# Mutating a nanobody against a YcfA family protein

The target is a bacterial YcfA family protein.

Target sequence: MSKWTATKAKYVLAALLQIGWNIKRQSGSHRILSRSNWPDYVFAFHDNEEIGPRMLARIAKHTGLRPEDL

Starting nanobody, numbered sequentially rather than by an antibody scheme: QVQLQESGGGLVQAGGSLRLSCAASGTSLSNYNVGWYRQAPGKERELVASINFLGDTYYADSVKGRFTISRDNAKNTVYLQMNSLKPEDTAVYYCAVIYRGGLRGGGIEMYWGQGTQVTVSS

In silico complex, binder last:
């Protein structure tokens, strides 16, 4: 069972950049992220929006994010 | 205050080469992710190449094998070497610095340069 703690989107995004994701395109709060050997991922959260454990688990599946990255 | 100055753009024949430079003042680039983006007329600005604070690089598929990003910390400058240029590479090229906080404590902000025009004639 994953131990995800609710986290603001701006910190989740920073963690994604730390593990190797890049901002491919940006339009307001809508960011398309890219990483070598991964499909692009649409990160469409406002910076101060809180992302809960279930959504963090979904993000993890698409991005390789782990709880220890937060 | 971070200020970015791009240079090295211009008009070049297809198959040619250009080297773009992004010199920073007001901060050291060694602590930041730096990206080169481009915007062609009628298109969105999008990432071409990046180098993160650890030195890892990323390239868009359209430029992989032709473009090389590098960093010279002593000159506080990031370069984009552009070889085998194609008319499709024609765009305004922008340097962007991604200002990030530490793990668990920081967010991000992006700072942009003014842009430099690259035009590739057939």
């Amino acid at each position: 069972m994953s131990k995800w703690t609710a986290t603001k989107a701006k910190y989740v995004l920073a963690a994604l950049l730390q593990i190797g994701w890049n901002i491919k395109r940006q339009s307001g709060s809508h960011r398309i992220l890219s990483r070598s050997n991964w499909p692009d991922y649409v990160f469409a959260f406002h910076d101060n929006e809180e992302i809960g454990p279930r959504m963090l688990a979904r993000i993890a599946k698409h991005t390789g994010l782990r709880p220890e990255d937060l | 205050q971070v200020q970015l100055q791009e240079s090295g753009g211009g008009l070049v024949q297809a198959g040619g080469s250009l080297r773009l430079s992004c010199a920073a003042s007001g901060t050291s680039l060694s602590n930041y992710n730096v990206g080169w983006y481009r915007q062609a007329p009628g298109k969105e600005r999008e990432l071409v190449a990046s180098i993160n604070f650890l030195g890892d690089t990323y390239y868009a598929d359209s430029v992989k094998g032709r473009f090389t990003i590098s960093r010279d910390n002593a000159k506080n400058t990031v370069y984009l070497q552009m070889n085998s240029l194609k008319p499709e590479d024609t765009a305004v090229y922008y340097c962007a610095v991604i200002y990030r906080g530490g793990l668990r404590g920081g967010g991000i902000e992006m700072y942009w340069g003014q842009g430099t025009q690259v035009t590739v004639s057939s």

All structures and effects on binding described here are computed predictions, not measurements.

## Y58T

In the binder's CDR2, Y58 rests against target N22, S34 and R35 and hydrogen-bonds to S34. When threonine replaces it, predicted binding is greatly weakened. The variant has no reliable placement on the target, perhaps because a short, branched side chain cannot cover what the ring does. The starting design remains the baseline.

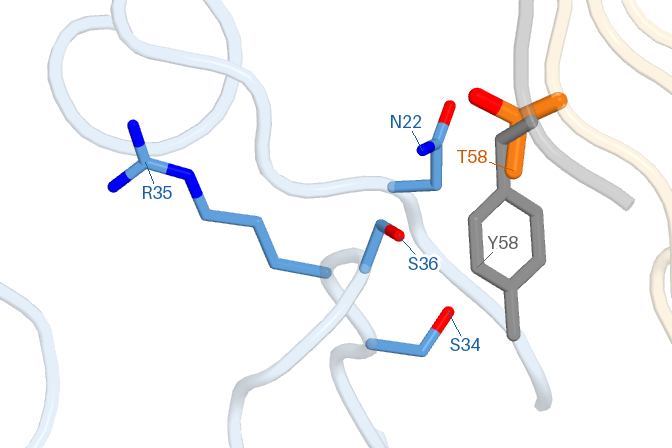
Y58T, with the old side chain gray, the new one orange, and target N22, S34, R35 and S36 blue. Here and below, any dashes link polar atoms that lie close in one sampled model; only those that persist from model to model count as bonds in the text.

## R100A

R100 in CDR3 hydrogen-bonds to target Q18. The bottom line on alanine here is greatly improved predicted binding. The binder shifts: A100 packs against target A14 and L17 and bonds to Q18 through its backbone. Binder E46 gains contact with target K24, while binder F53 loosens from Q18. A methyl group probably fits this nonpolar helix face better than a long, charged chain. R100A joins the baseline.

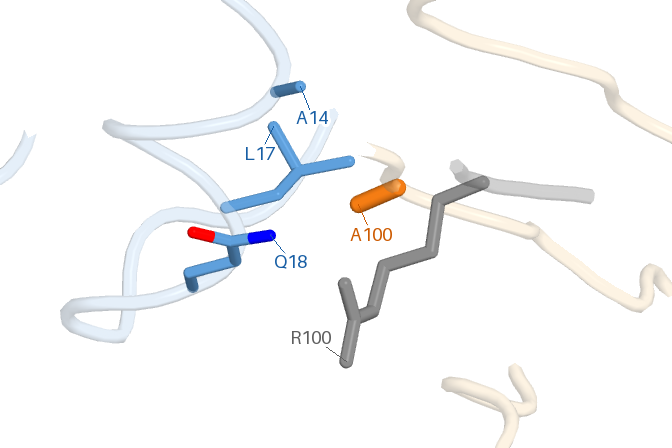
R100A beside target A14, L17 and Q18.

## L54K/L103G/I108V

L54 in CDR2 has no steady target contact. In CDR3, L103 lies against target Y11, and I108 against L13 and A14. The triple variant is predicted to bind more readily than the baseline. K54 grazes target Q18 and G103 grazes Y11, while V108 adds L17 to its contacts. Valine may sit better on the helix, but no single mutation can be credited. All three are carried forward.

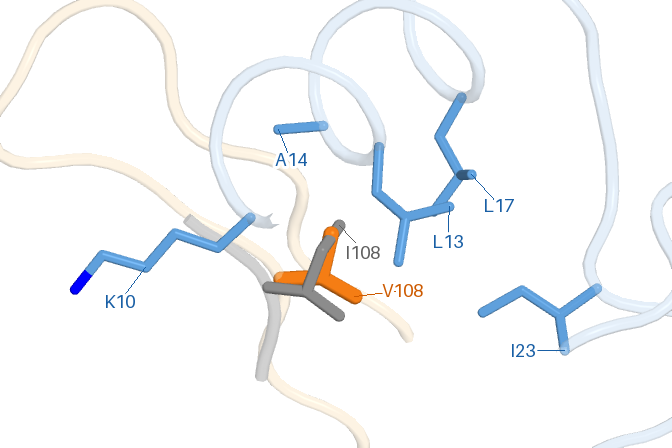
I108V among target K10, L13, A14, L17 and I23.

## Y58F

This mutation removes the hydroxyl from binder Y58, which lies across target N22, S34 and R35. The predicted call is no real difference. F58 keeps those neighbors and adds S36, suggesting that the ring matters more than the hydroxyl. The baseline keeps tyrosine.

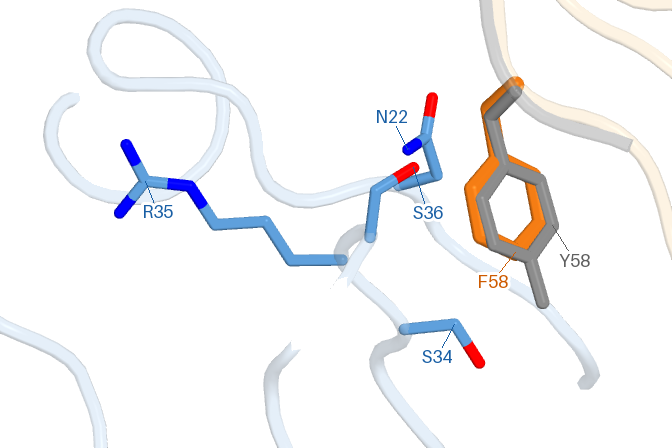
Y58F beside target N22, S34, R35 and S36.

## G103R

G103 in CDR3 only brushes target Y11. Carrying arginine here, the binder is predicted to outperform the baseline. R103 packs against Y11, plausibly because its long chain and flat, positive tip suit an aromatic ring. G103R joins the baseline.

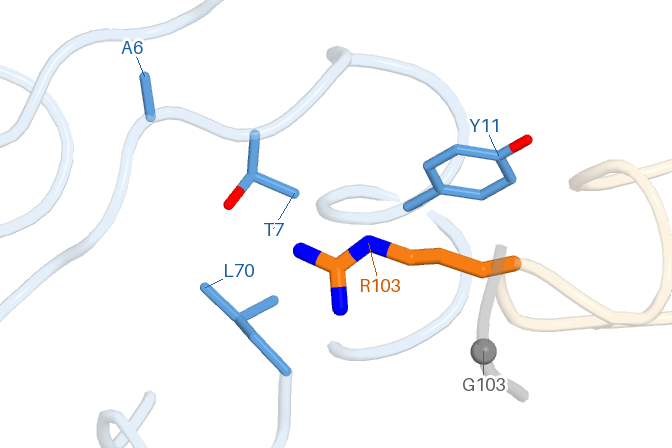
G103R with target A6, T7, Y11 and L70.

## G106F

G106 in CDR3 lightly touches target K10 and Y11. When phenylalanine is introduced, predicted binding is essentially unchanged. The ring makes the same marginal contacts, although binder R103 gains a hydrogen bond to target T7. This position seems to have room for bulk but little to pack against. Glycine stays.

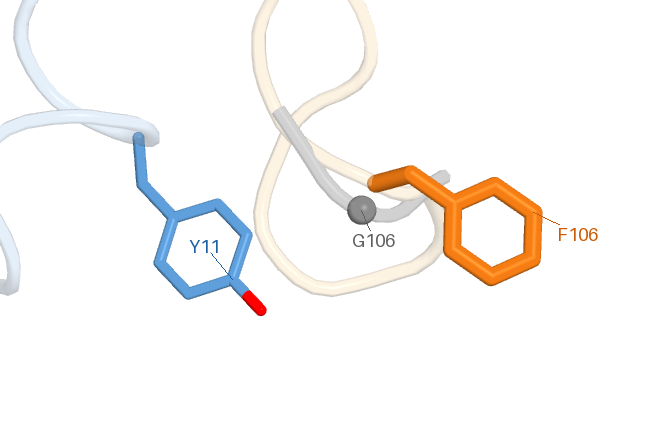
G106F near target Y11.

## A100P

Binder A100 sits against target A14 and L17, with a backbone hydrogen bond to Q18. For proline, the bottom line is poorer predicted binding. P100 touches Q18 but loses both that bond and the nonpolar packing. Proline restricts the backbone and lacks an amide hydrogen, and either feature could disturb the fit. Alanine stays.

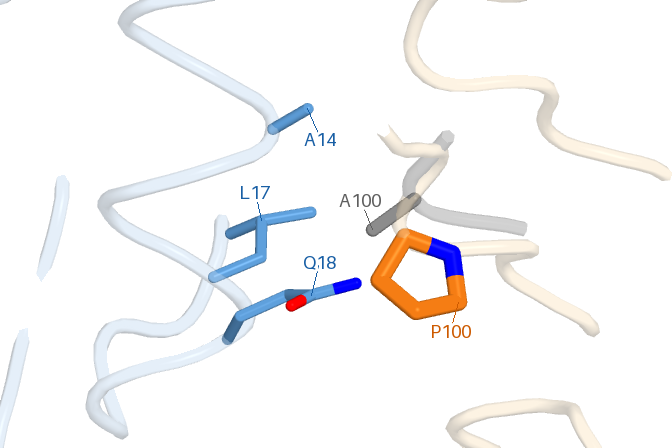
A100P beside target A14, L17 and Q18.

## G107F

G107 in CDR3 skims target K10 and Y11. The phenylalanine variant is expected to bind less readily than the baseline. F107 only grazes target A14, and binder R103 no longer packs against Y11. The loop may need glycine's small size or flexibility here. The mutation is dropped.

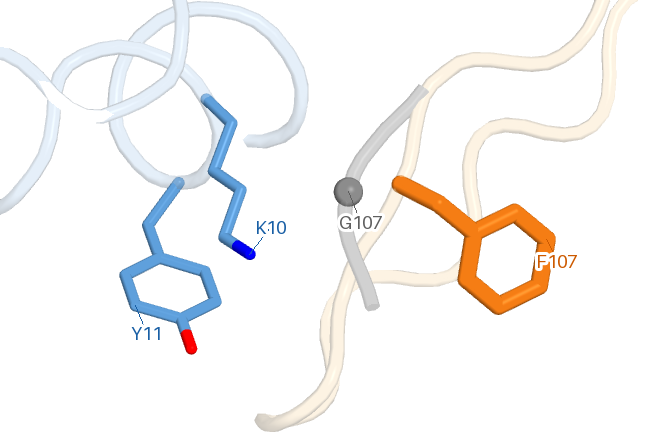
G107F near target K10 and Y11.

## G102V

G102 in CDR3 makes glancing contact with target Y11, A14 and Q18. For valine, the computed call is about the same binding. V102 packs against target A14 and A15, while binder R103 loses its packing on Y11, so gain and loss may cancel. The baseline is unchanged.

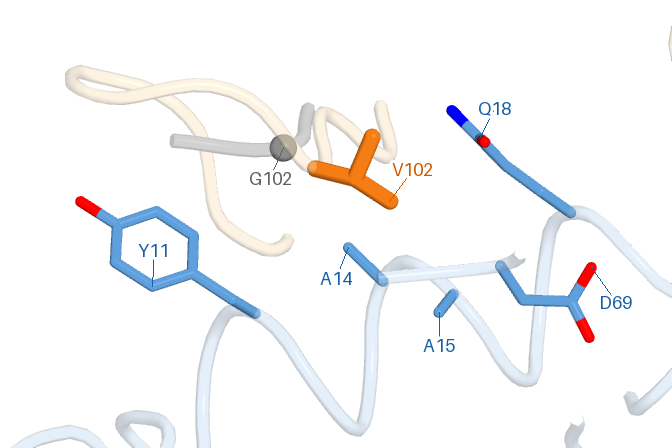
G102V with target Y11, A14, A15, Q18 and D69.

## Y58H/G106I/E109R

Binder Y58 covers target N22, S34 and R35, G106 brushes K10 and Y11, and E109 in CDR3 has no steady partner. With all three mutations, the binder matches the baseline in predicted binding. H58 keeps the packing and hydrogen-bonds to target S34 and S36, so its ring appears to stand in for tyrosine's. I106 grazes K10, R109 remains unengaged, and binder R103 gains a bond to target T7. None is kept.

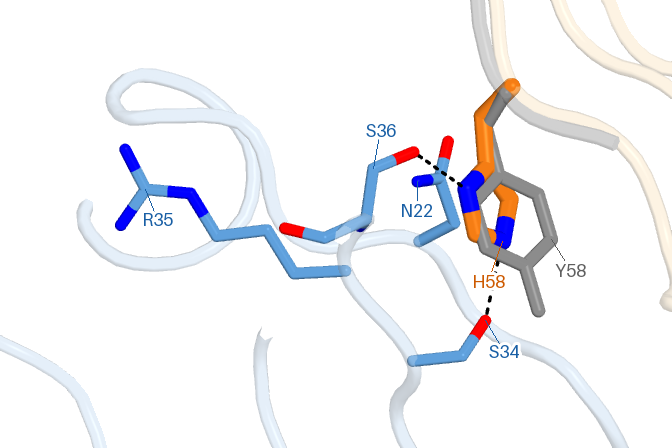
Y58H beside target N22, S34, R35 and S36.

## N33A

N33 in CDR1 just reaches target L17. When it is trimmed to alanine, predicted binding is weakened. A33 has no steady target contact, but losing so faint a touch does not explain the result. Asparagine stays.

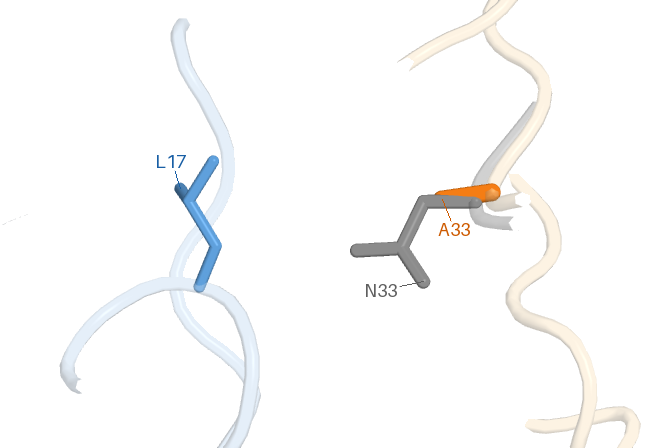
N33A near target L17.

## Y58I

Isoleucine replaces binder Y58, which covers target N22, S34 and R35 and bonds to S34. The bottom line is much poorer predicted binding. I58 touches the same residues without the hydrogen bond. Binder E46 loses its salt bridge to target R25, and binder L47 its packing on N22. Since phenylalanine is tolerated, a flat shape probably matters more than hydrophobicity alone. Tyrosine stays.

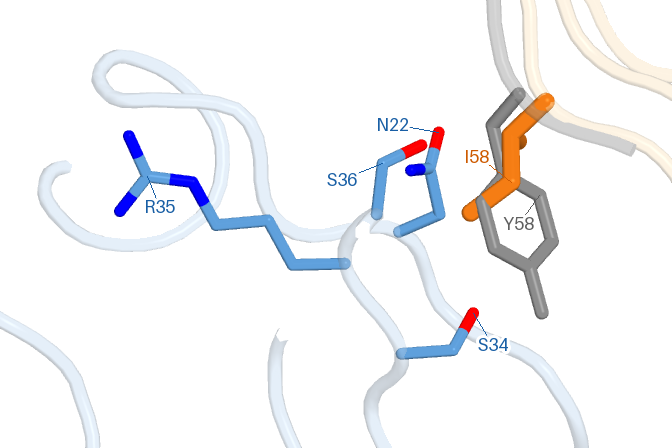
Y58I beside target N22, S34, R35 and S36.

## S50D

S50 in CDR2 hydrogen-bonds to target N22. The aspartate variant is predicted to bind less readily than the baseline. D50 touches N22 without that bond, and the salt bridge from binder E46 to target R25 disappears. A larger, charged group may fit poorly in the hydroxyl's place. Serine stays.

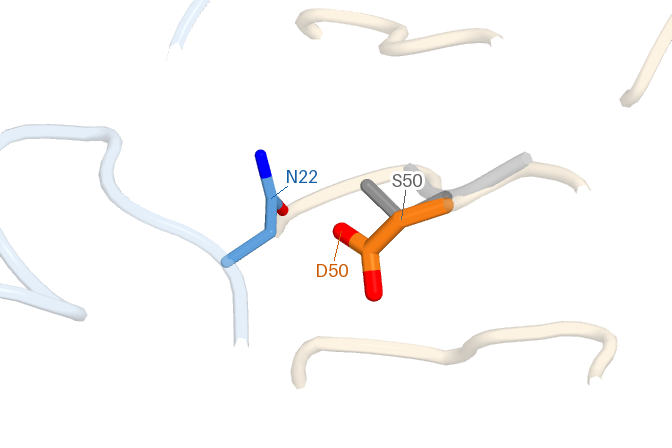
S50D beside target N22.

## S50Q/V108Y/M110F

Binder S50 bonds to target N22, V108 rests on L13, A14 and L17, and M110 in CDR3 grazes I23 and Q26. With all three enlarged, the binder is predicted to fall far short of the baseline.

Q50 still bonds to N22, and F110 packs against I23. Y108 loses L17 but reaches target K10 and hydrogen-bonds to R31 and D47. Binder R103 gains a bond to target T7, but binder E46 loses its bridge to R25, and Y58 its packing on R35. The combined bulk may unsettle the interface despite the new bonds, though no single mutation can be blamed. All are dropped.

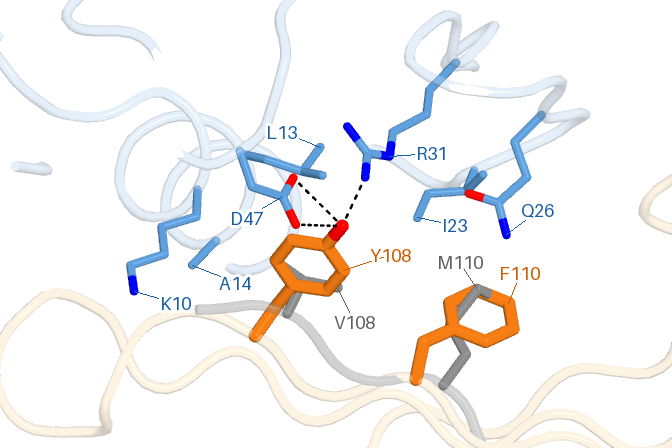
V108Y/M110F among target K10, L13, A14, I23, Q26, R31 and D47.

## R103E

This mutation reverses the charge of binder R103, which lies against target Y11. When it is introduced, predicted binding is greatly weakened. The binder adopts a different pose, with E103 only skimming target K10 and N48. A shorter, negative side chain is probably a poor partner for the aromatic ring. Arginine stays.

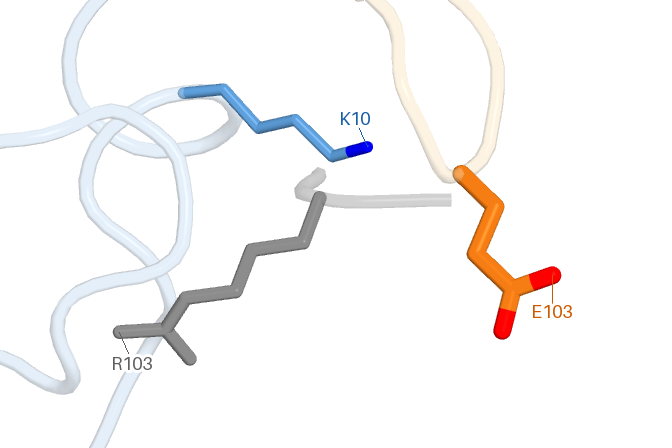
R103E near target K10, with the old binder laid onto the new pose.

## Y58G

Glycine removes the binder side chain that covers target N22, S34 and R35. The bottom line is far poorer predicted binding. G58 makes no lasting target contact, consistent with the ring being an important anchor. The mutation is dropped.

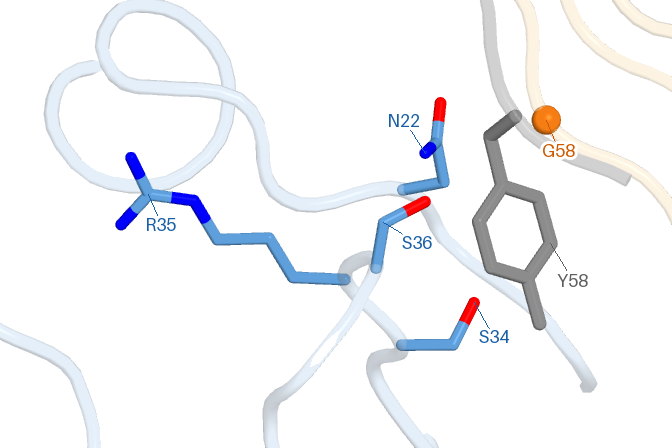
Y58G beside target N22, S34, R35 and S36.

## F53D/Y58H/E109R

F53 in CDR2 brushes target Q18, binder Y58 covers N22, S34 and R35, and E109 has no steady partner. This variant is expected to bind about as readily as the baseline. H58 again keeps the packing and bonds to target S34 and S36, while neither D53 nor R109 engages. Binder E46 loses its bridge to target R25, suggesting that this loss need not be costly. The baseline is unchanged.

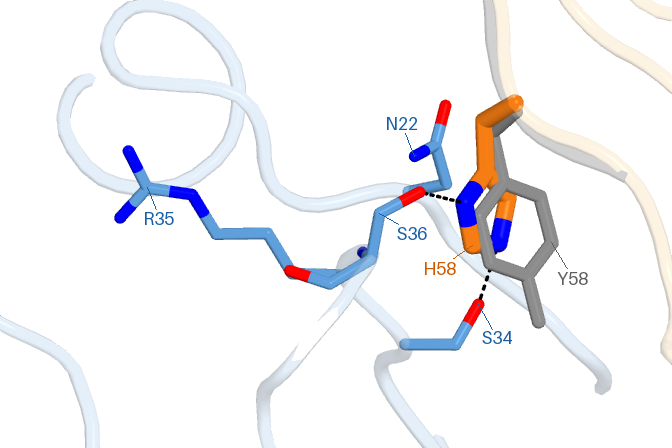
Y58H with target N22, S34, R35 and S36.

## N33L

Binder N33, in faint contact with target L17, becomes leucine. The predicted call is no real difference. L33 only grazes target W21 and N22. Given alanine's result, size may matter more here than polarity. Asparagine stays.

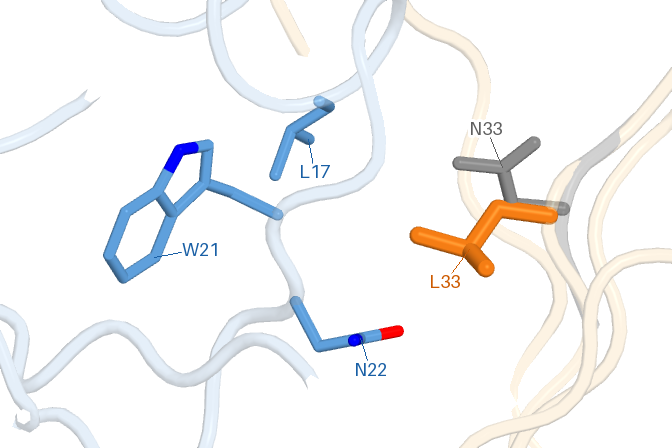
N33L near target L17, W21 and N22.

## F53R/Y58E/G107R

Binder F53 grazes target Q18, Y58 covers N22, S34 and R35, and G107 skims K10 and Y11. Carrying these mutations, the binder greatly underperforms the baseline in predicted binding. R53 has no steady contact, E58 packs only against target S36, and R107 brushes K10 and A14. Binder G101 gains a backbone bond to Q18. Losing the ring is a likely cause, though replacing G107 may contribute. None is kept.

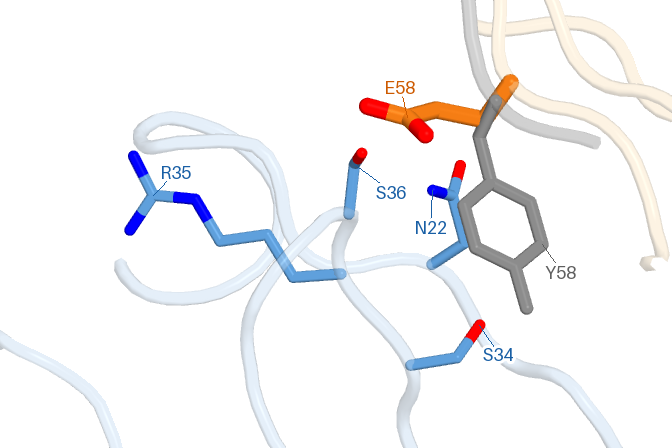
Y58E beside target N22, S34, R35 and S36.

## L54K/R100A/L103R/I108V

The best design carries these four mutations. Its interface is modelled with confidence, and it is predicted to bind far better than the starting nanobody.

Final sequence: QVQLQESGGGLVQAGGSLRLSCAASGTSLSNYNVGWYRQAPGKERELVASINFKGDTYYADSVKGRFTISRDNAKNTVYLQMNSLKPEDTAVYYCAVIYAGGRRGGGVEMYWGQGTQVTVSS

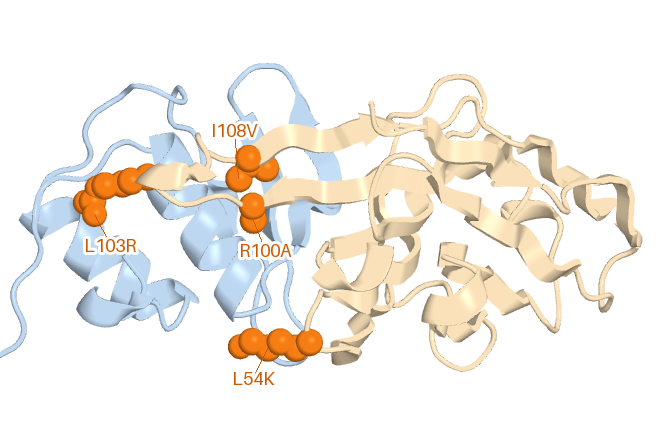
The final complex, with the target pale blue, the binder pale orange, and side chains that differ from the start as orange spheres.

Along the target's helix, the predictions favor compact, nonpolar CDR3 side chains: alanine at binder position 100 against A14 and L17, and valine at 108 against L13, A14 and L17, although valine is never tested alone. At 103 they favor arginine against target Y11.

Over target N22, S34 and R35, they favor a flat ring at binder position 58: tyrosine, phenylalanine or, judging from combined variants, histidine. Serine at 50 supplies a small hydrogen-bonding partner for N22. The unmutated framework also carries contacts: Y37 bonds to the backbone of target I23, L47 pairs backbones with K24, and E44 and E46 form salt bridges with R25.

The predictions disfavor losing the ring at binder position 58, arginine or proline at 100, acidic residues at 50 or 103, alanine at 33, bulk at 107, and enlarging 50, 108 and 110 together. Added bulk at 102 or 106 brings no predicted gain, so a close fit appears to matter more than extra contacts.